# Side-chain swaps in a minibinder against ATP synthase subunit delta

The starting design was a 67-residue minibinder with two helices, the first of which lay against a mostly helical patch of ATP synthase subunit delta from Aeromonas hydrophila subsp. hydrophila.

Target sequence: MSELTTIARPYAKAAFEFAVEHKAVDQWLGMLGFAAQVAENETIHNLVNGSVAAEELASIFVGICGEQLDEHGQNLIRVMAENGRLGVLPAVVAEFVAFKAELDKEVQADVISAIELTDQQKANIQASLEQRLARKVKLNCSMDASLMAGVLIKAGDLVIDGTVRGKLDRMADALQS

Starting binder: NKKKHSSKSSKERRKRLLKMMIMMVRLKILIKILERAAEASDEDSEEIAKKIKIFQSELEKIQKKLQ

Computed backbone of the complex, before any changes:
């Protein structure tokens, strides 16, 4: 792990968490990507590594980025300039992309129901699982009449057994102990 | 008074040069982004090429002003 990655990760994590909270991950990737290209420009790279005051560097970056940065993106640039970290913007983008890739991984969810689920019911289950898991979810729906009623959901380590069979099995187990 | 005029004119020239440098860097970055987008998508390549030409023309105008 490089020193640049270690320095960049806190900025990337803070930006990513803010972006997820505000449903703006794609917007933030665009803002950070543009700012990183500013940092990579030969003229700007030399200014960043020179003796230019942090406030002036921030003004230059904000000016070049223009409408590509919203108020929050501009504030991040100002904070990074104050801390002398504008040079690590390319590494911040790399770490942000890594966080986004983890978020974009789909979780396979097996949804086993006693009767056929409607499209609306499938959509509701998918939305609830995505909210609970904070991940994209793909439903694999199947039927098993032996469940009697309700649904059994398996997604990774998560198991939700809302079936009548499940309730009866748990009651039978309790009586045996 | 003379010193005051010289200092004021120098600051205004510096601001103008800075604005030109900012716009020049911005245009170079936008052109690079559009060139990459054209490589990734054949569907919109003609529209993207028109935008590239516009930005290249503006970049040339600024470069001439700096000579």
């Amino acid at each position: 792990m490089s020193e640049l990655t270690t320095i960049a990760r806190p900025y990337a994590k803070a930006a990513f968490e803010f972006a997820v909270e505000h449903k703006a991950v794609d917007q933030w990737l665009g803002m950070l990507g543009f700012a990183a290209q500013v940092a990579e420009n030969e003229t700007i790279h030399n200014l960043v590594n020179g003796s230019v005051a942090a406030e002036e560097l921030a003004s230059i970056f904000v000016g070049i980025c223009g409408e590509q940065l919203d108020e929050h993106g501009q504030n991040l640039i100002r904070v990074m300039a104050e801390n002398g970290r504008l040079g690590v913007l390319p590494a911040v983008v790399a770490e942000f992309v890594a966080f986004k890739a983890e978020l974009d991984k789909e979780v396979q969810a097996d949804v086993i129901s006693a009767i056929e689920l409607t499209d609306q019911q499938k959509a509701n289950i998918q939305a609830s699982l995505e909210q609970r898991l904070a991940r994209k979810v793909k439903l694999n729906c199947s039927m098993d009449a032996s469940l009697m009623a309700g649904v059994l959901i398996k997604a990774g380590d998560l198991v939700i057994d809302g079936t009548v069979r499940g309730k009866l099995d748990r009651m039978a187990d309790a009586l045996q102990s | 008074n003379k010193k005051k005029h010289s200092s004021k004119s120098s600051k205004e020239r510096r601001k103008r040069l800075l604005k030109m440098m900012i716009m020049m860097v911005r245009l170079k970055i936008l052109i690079k982004i559009l060139e990459r987008a054209a490589e990734a998508s054949d569907e919109d390549s003609e529209e993207i090429a028109k935008k590239i030409k516009i930005f290249q023309s503006e970049l040339e105008k600024i470069q001439k002003k700096l000579q």

The interface was largely hydrophobic. At its centre, binder Val25 nestled against target Asn41, Ile44 and Ile64, while binder Arg26 hydrogen-bonded to the target backbone at Ile64 and Cys65. On one side, binder Leu18 and Ile22 covered target Ile60, Gly63 and Ile64; on the other, binder Ile29, Leu30 and Ile33 covered target Phe34, Gln37 and Val38.

Each design was made from the best one so far, called the template, and compared with it. All structures and shifts in binding came from computation, not experiment.

## Arginine 14 to lysine, methionine 21 to isoleucine, valine 25 to aspartate, arginine 36 to glutamate

Besides the central Val25, these swaps replaced binder Arg14, salt-bridged to target Glu56, and Met21 and Arg36, which only grazed the target. Predicted affinity was far lower, and no reliable pose emerged. A carboxylate among the target's isoleucines was plausibly costly, since burying a charge strips away its water.

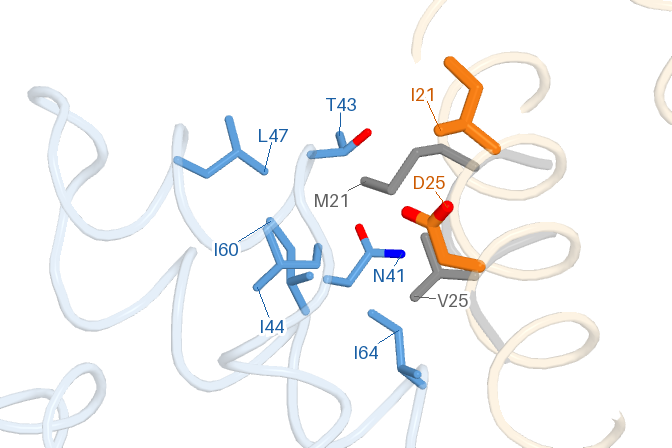
Valine 25 to aspartate and methionine 21 to isoleucine, overlaid on the template's pose, with old side chains gray, new ones orange and target residues, including Ile44 and Ile64, blue. Throughout, dashed lines are the polar contacts of just the one model drawn; the text follows the consensus of the predictions, so the two can differ.

## Lysine 28 to glutamine, isoleucine 29 to threonine, lysine 64 to valine

Binder Ile29 had rested on target Phe34, Gln37 and Val38, whereas neither lysine made a lasting contact. This design had higher predicted affinity and became the template.

Gln28 hydrogen-bonded to target Asn41, Thr29 kept the isoleucine's partners, and Val64 stayed unengaged. Binder Lys32 and Arg36 gained packing and a hydrogen bond, respectively, with target Gln37, and Arg26 bonded to the backbone of target Gly63. Binder Ile22 lost that glycine, and Arg14 its salt bridge. Better pairing with the target's amides may have outweighed these losses.

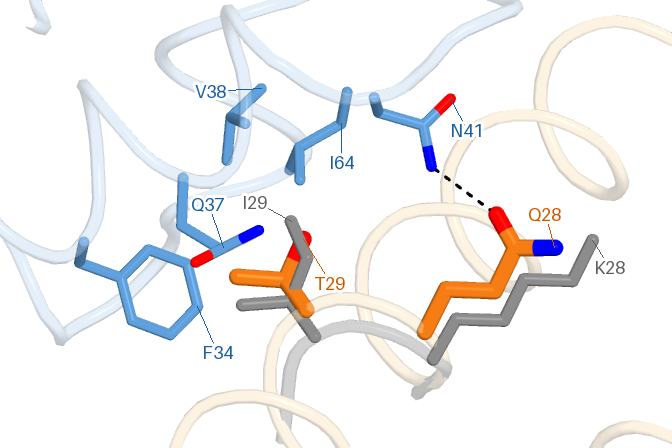
Isoleucine 29 to threonine and lysine 28 to glutamine, beside target Phe34, Gln37 and Asn41.

## Leucine 18 to phenylalanine, valine 25 to threonine, leucine 30 to methionine, isoleucine 33 to threonine

Flanking the binder's central valine, Leu18 had touched target Ile60, and Leu30 and Ile33 target Phe34. The swaps gave much lower predicted affinity and an uncertain placement. Threonine resembles valine in shape, but its hydroxyl may have suited the nonpolar centre poorly.

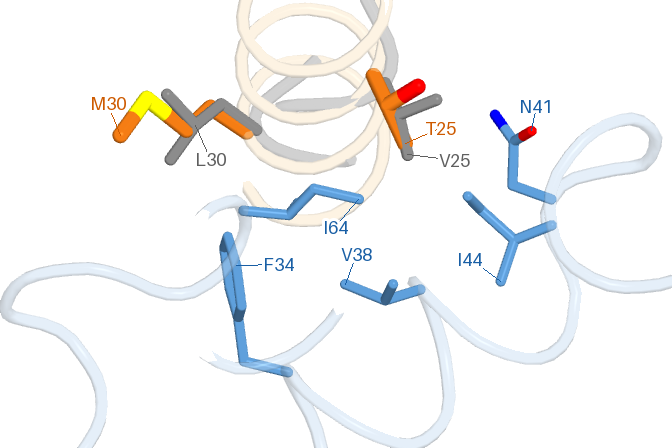
Valine 25 to threonine and leucine 30 to methionine, near target Phe34 and Ile44.

## Methionine 21 to tyrosine, valine 25 to leucine, lysine 32 to leucine, isoleucine 33 to lysine

Around Val25, binder Met21, Lys32 and Ile33 had met target Thr43, Gln37 and Phe34, respectively. Predicted affinity was again far lower. No dependable pose was found, perhaps because larger side chains crowded the centre.

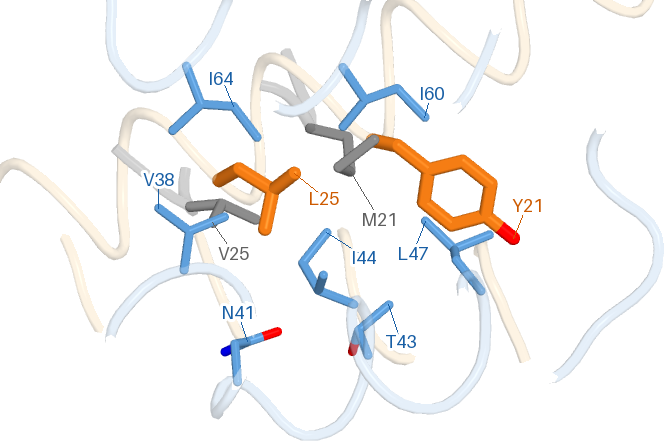
Valine 25 to leucine and methionine 21 to tyrosine, near target Thr43, Ile44 and Ile64.

## Leucine 18 to valine, isoleucine 22 to leucine, leucine 30 to phenylalanine

The old residues had lain against target Ile60, Ile64 and Phe34, in that order. Predicted affinity came out much lower. Although Leu22 added target Gly63 and Phe30 added target Gln68, Val18 lost target Ile60 and binder Met21 lost target Thr43. Valine was probably too short to hold that end of the interface.

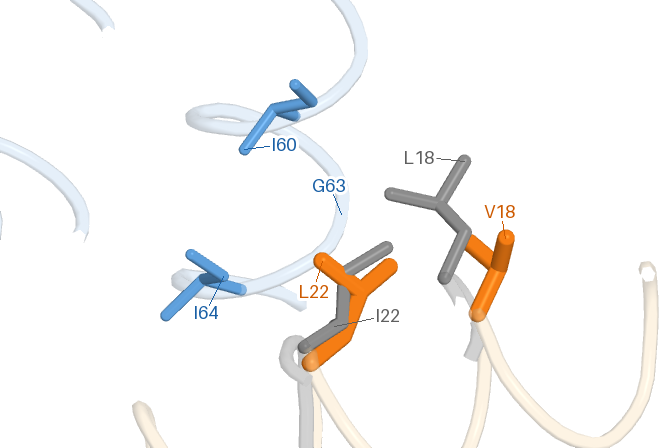
Isoleucine 22 to leucine and leucine 18 to valine, with target Ile60, Gly63 and Ile64.

## Lysine 3 to alanine, serine 10 to glycine, lysine 53 to alanine

None of these binder residues had steadily touched the target. Predicted affinity was essentially unchanged, and the template was kept. The replacements were equally unengaged, which likely explained the indifference. Elsewhere, binder Met21 gained packing with target Ile60, while Arg26 lost its packing with target Ile64.

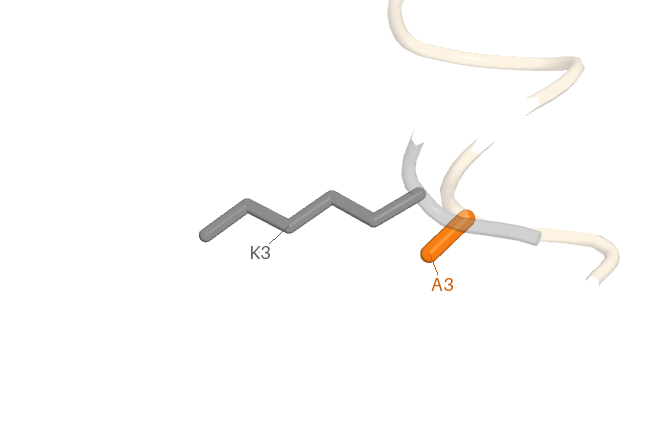
Lysine 3 to alanine, with no target residue near enough to draw.

## Glutamine 28 to methionine, threonine 29 to tyrosine, arginine 36 to lysine

Binder Gln28 and Arg36 had hydrogen-bonded to target Asn41 and Gln37, and Thr29 had fitted against target Phe34, Gln37 and Val38. The result was far lower predicted affinity, with no trustworthy pose. Methionine cannot reproduce an amide's hydrogen bonding, and tyrosine may have been too bulky.

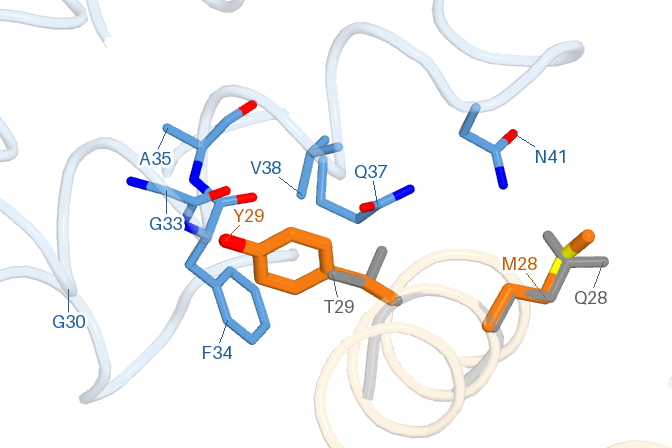
Threonine 29 to tyrosine and glutamine 28 to methionine, overlaid on the template's pose near target Phe34 and Asn41.

## Valine 25 to isoleucine, glutamine 28 to tyrosine, arginine 36 to histidine

These binder positions had supplied the central packing and the hydrogen bonds to target Asn41 and Gln37. Predicted affinity fell far below the template's, and the binder could not be placed reliably. Added central bulk and disrupted polar pairing were both possible causes.

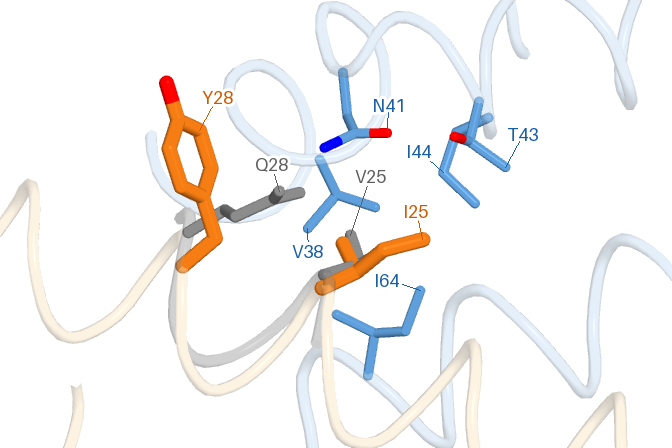
Valine 25 to isoleucine and glutamine 28 to tyrosine, beside target Asn41 and Ile44.

## Arginine 26 to methionine, threonine 29 to arginine, leucine 30 to glutamate

Binder Arg26 had bonded to the target backbone at Gly63 and Ile64, while Thr29 and Leu30 shared target Phe34. Much lower predicted affinity followed, without a settled pose. The swaps removed a hydrogen-bond donor at position 26 and brought charges to a largely nonpolar patch, either of which could have hurt.

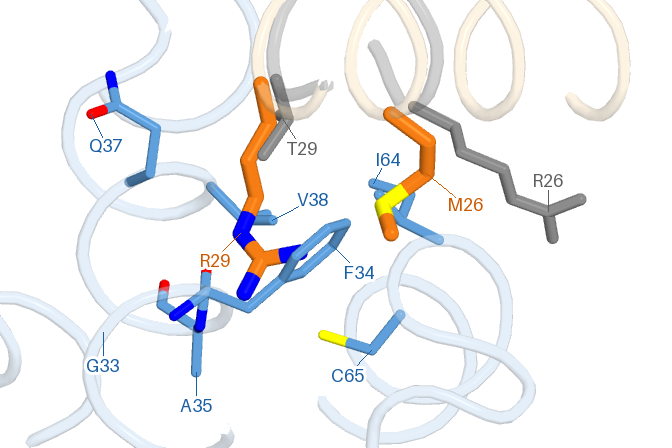
Arginine 26 to methionine and threonine 29 to arginine, overlaid on the template's pose near target Phe34 and Ile64.

## Methionine 21 to leucine, valine 25 to isoleucine, lysine 32 to arginine

On either side of Val25, binder Met21 had touched target Thr43, and Lys32 target Gln37. This design's predicted affinity was far lower. Leu21 only brushed target Thr43, but Ile25 reached it while keeping valine's partners, and Arg32 hydrogen-bonded to target Gln37. The contacts did not explain so large a loss.

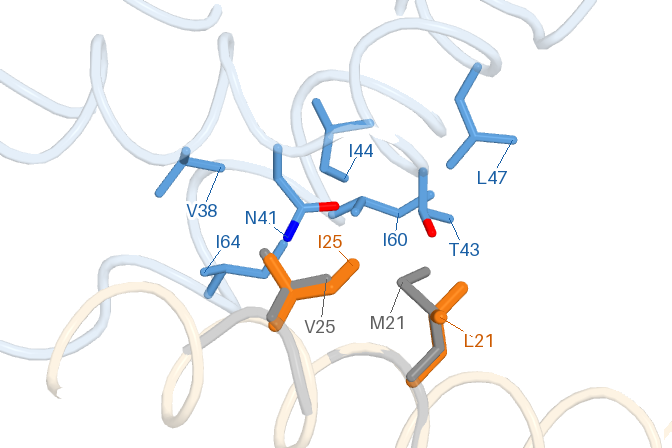
Valine 25 to isoleucine and methionine 21 to leucine, with target Asn41, Thr43 and Ile44.

## Isoleucine 22 to leucine, valine 25 to leucine, arginine 26 to threonine, threonine 29 to leucine

Binder Ile22, Val25 and Arg26 had converged on target Ile64, with Thr29 against target Phe34, Gln37 and Val38. Predicted affinity was much lower and the pose unresolved. The leucines may have fitted poorly, and Thr26 probably lacked the reach to bond to the target backbone.

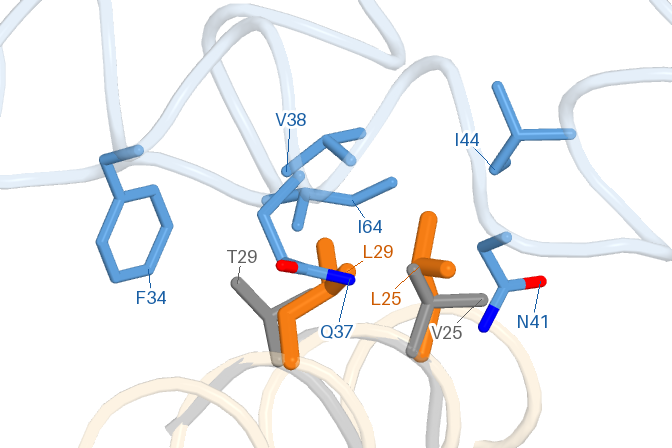
Threonine 29 to leucine and valine 25 to leucine, overlaid on the template's pose near target Val38 and Ile64.

## Methionine 24 to lysine, isoleucine 33 to valine, lysine 53 to alanine

Binder Met24 had skimmed target Thr43, Ile33 had leaned on target Phe34, and Lys53 had no steady partner. Predicted affinity was higher, and all three swaps entered the template. Val33 retained target Phe34, while Lys24 and Ala53 made no lasting contact. No new contact explained the gain, though lysine may have suited a rim position better than methionine.

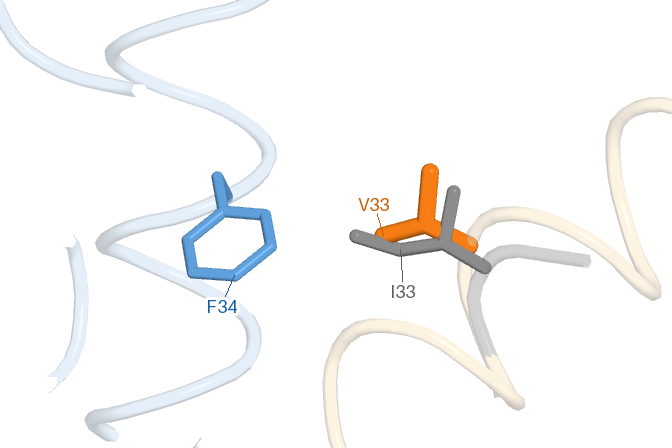
Isoleucine 33 to valine, beside target Phe34.

## Methionine 21 to valine, valine 25 to isoleucine, leucine 30 to alanine

Binder Met21 and Leu30 had bracketed the central valine, touching target Thr43 and Phe34. The swaps left predicted affinity far lower. Ile25 kept the central contacts, but Val21 disengaged, Ala30 scarcely reached target Phe34, and binder Leu18 lost target Ile60. Shortening both flanking residues likely loosened the fit.

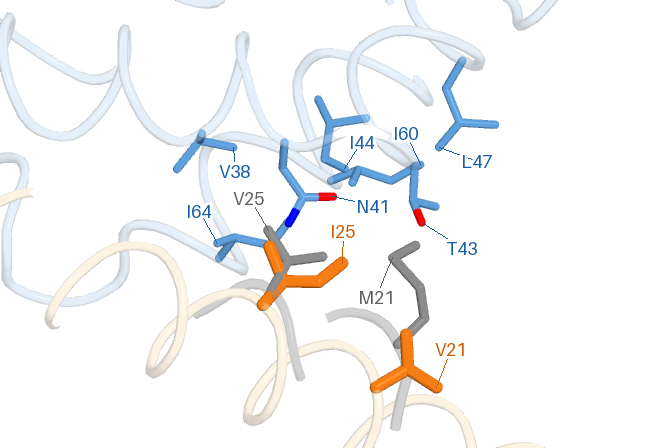
Valine 25 to isoleucine and methionine 21 to valine, near target Thr43, Ile44 and Ile60.

## Methionine 21 to isoleucine, isoleucine 22 to threonine, lysine 32 to leucine

The outgoing residues had contacted target Thr43, Ile64 and Gln37, respectively. Predicted affinity proved much lower. Thr22 and Leu32 kept their partners, while Ile21 only grazed target Thr43. Thinner packing and a hydroxyl beside target Ile64 may have contributed.

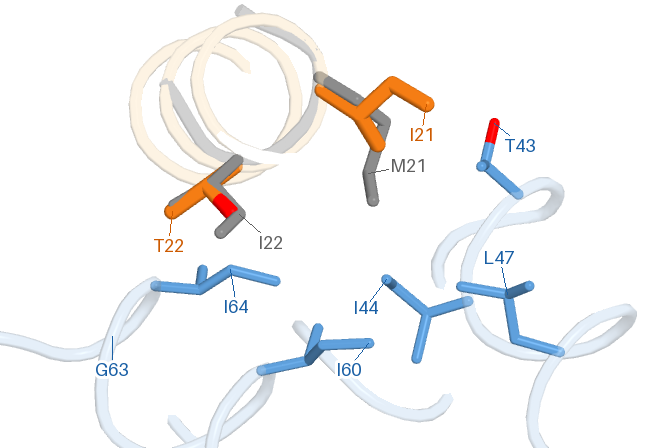
Isoleucine 22 to threonine and methionine 21 to isoleucine, with target Thr43 and Ile64.

## Leucine 18 to alanine, valine 25 to glycine, arginine 26 to glutamate, arginine 36 to isoleucine

Binder Leu18 and Val25 had covered the target's isoleucines, and the arginines had bonded to the target's Ile64 backbone and Gln37. Predicted affinity was far lower, with no convincing pose. Lost nonpolar surface, lost donors and glycine's tendency to weaken helices could all have played a part.

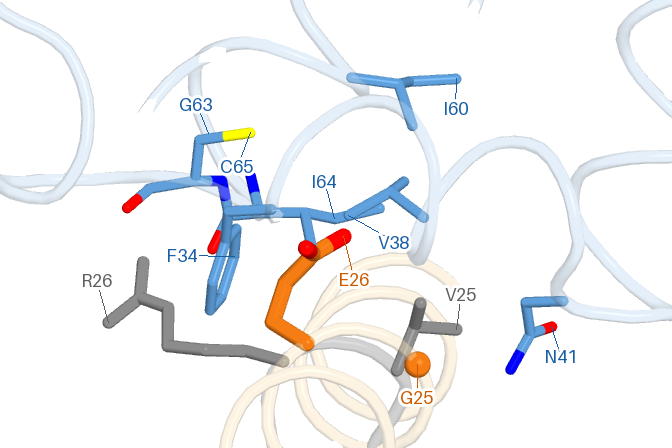
Arginine 26 to glutamate and valine 25 to glycine, overlaid on the template's pose near target Ile64 and Cys65.

## Isoleucine 22 to methionine, valine 25 to tryptophan, arginine 26 to tyrosine

All three binder residues had pressed against target Ile64, with Arg26 also bonding to its backbone. Replacing them gave much lower predicted affinity and left the placement in doubt. Two aromatic rings were probably more than this spot could accommodate.

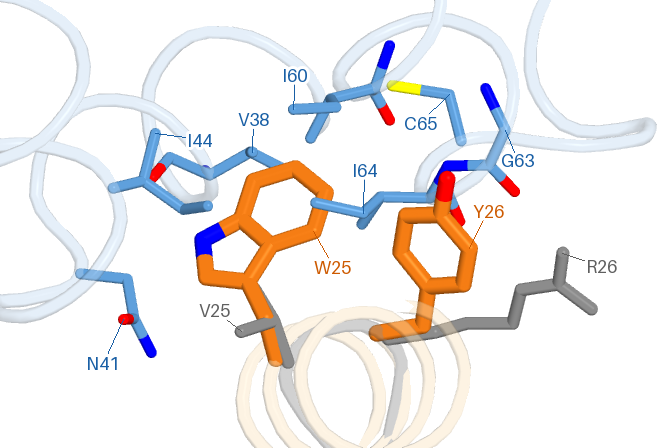
Arginine 26 to tyrosine and valine 25 to tryptophan, overlaid on the template's pose near target Ile44 and Ile64.

## Leucine 18 to phenylalanine, leucine 30 to tyrosine, arginine 36 to tyrosine

The binder's leucines had touched target Ile60 and Phe34, and Arg36 had bonded to target Gln37. Predicted affinity was lower, though not drastically. Phe18 and Tyr30 kept the leucines' partners, but Tyr36 hardly reached target Gln37, and binder Arg26 stopped packing against target Ile64. The rings may have fitted at the edges at some cost to the centre.

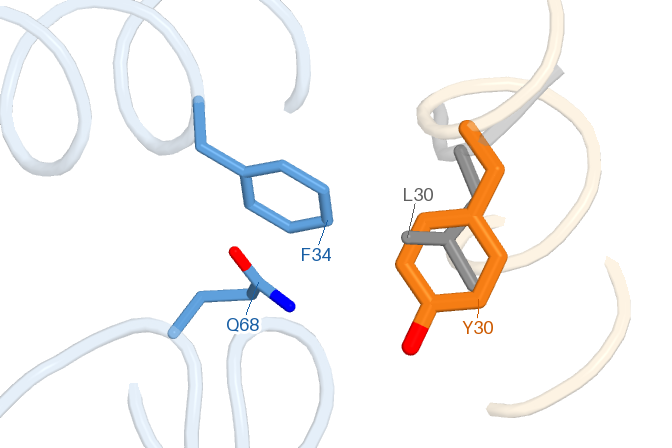
Leucine 30 to tyrosine, beside target Phe34 and Gln68.

## Glutamate 35 to lysine, arginine 36 to methionine, isoleucine 48 to lysine, glutamate 60 to aspartate

Of these binder residues, only Arg36 had a steady contact, its hydrogen bond to target Gln37. Predicted affinity was higher, and the swaps were carried forward. Met36 merely brushed that glutamine, but binder Lys32 now hydrogen-bonded to it; the other new residues remained unengaged. This handover may have compensated for the arginine, although no single swap could be credited.

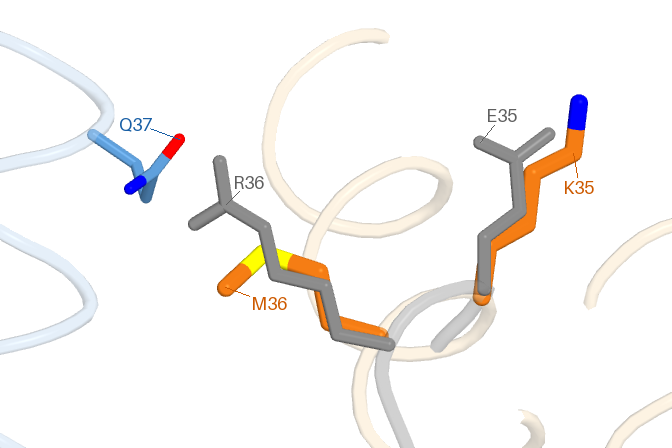
Arginine 36 to methionine and glutamate 35 to lysine, near target Gln37.

## The final design and what the target favored

The last design was the best overall, with a confidently modelled interface and far higher predicted affinity than the start. It carried Lys24, Gln28, Thr29, Val33, Lys35, Met36, Lys48, Ala53, Asp60 and Val64.

Final binder: NKKKHSSKSSKERRKRLLKMMIMKVRLQTLIKVLKMAAEASDEDSEEKAKKIAIFQSELDKIQVKLQ

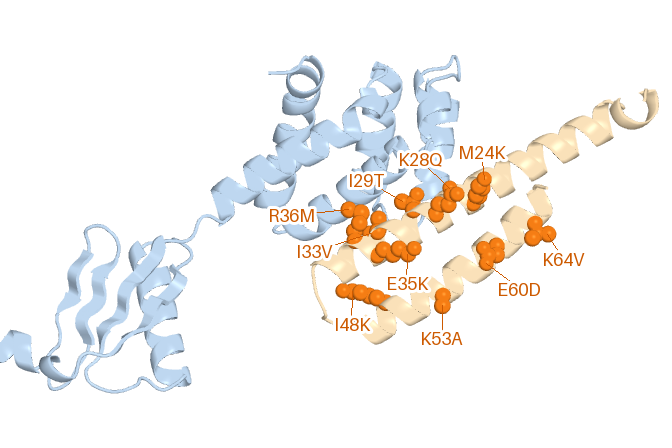
The final complex, with the target pale blue, the binder pale orange and side chains that differ from the start as orange spheres.

Because swaps always came in groups, preferences at single positions remained inferences. The predictions favored an aliphatic binder face: Leu18 on target Ile60, a long, flexible Met21 on target Thr43, Ile22 on target Ile64, and Leu30 and Val33 on target Phe34. Compact side chains suited the middle, with Val25 against target Asn41, Ile44 and Ile64, and Thr29 against target Phe34, Gln37 and Val38. Around these, the predictions favored long hydrogen-bond donors: Arg26 for the target backbone at Ile64 and Cys65, Gln28 for target Asn41, and Lys32 for target Gln37.

They disfavored designs with bulk or charge at binder positions 25 and 29, or shortened side chains at 18 and 30. Every design that altered binder Leu18, Met21, Ile22, Val25, Arg26 or Leu30, even conservatively, had lower predicted affinity, whereas the predicted gains came from keeping that core and adjusting its surroundings.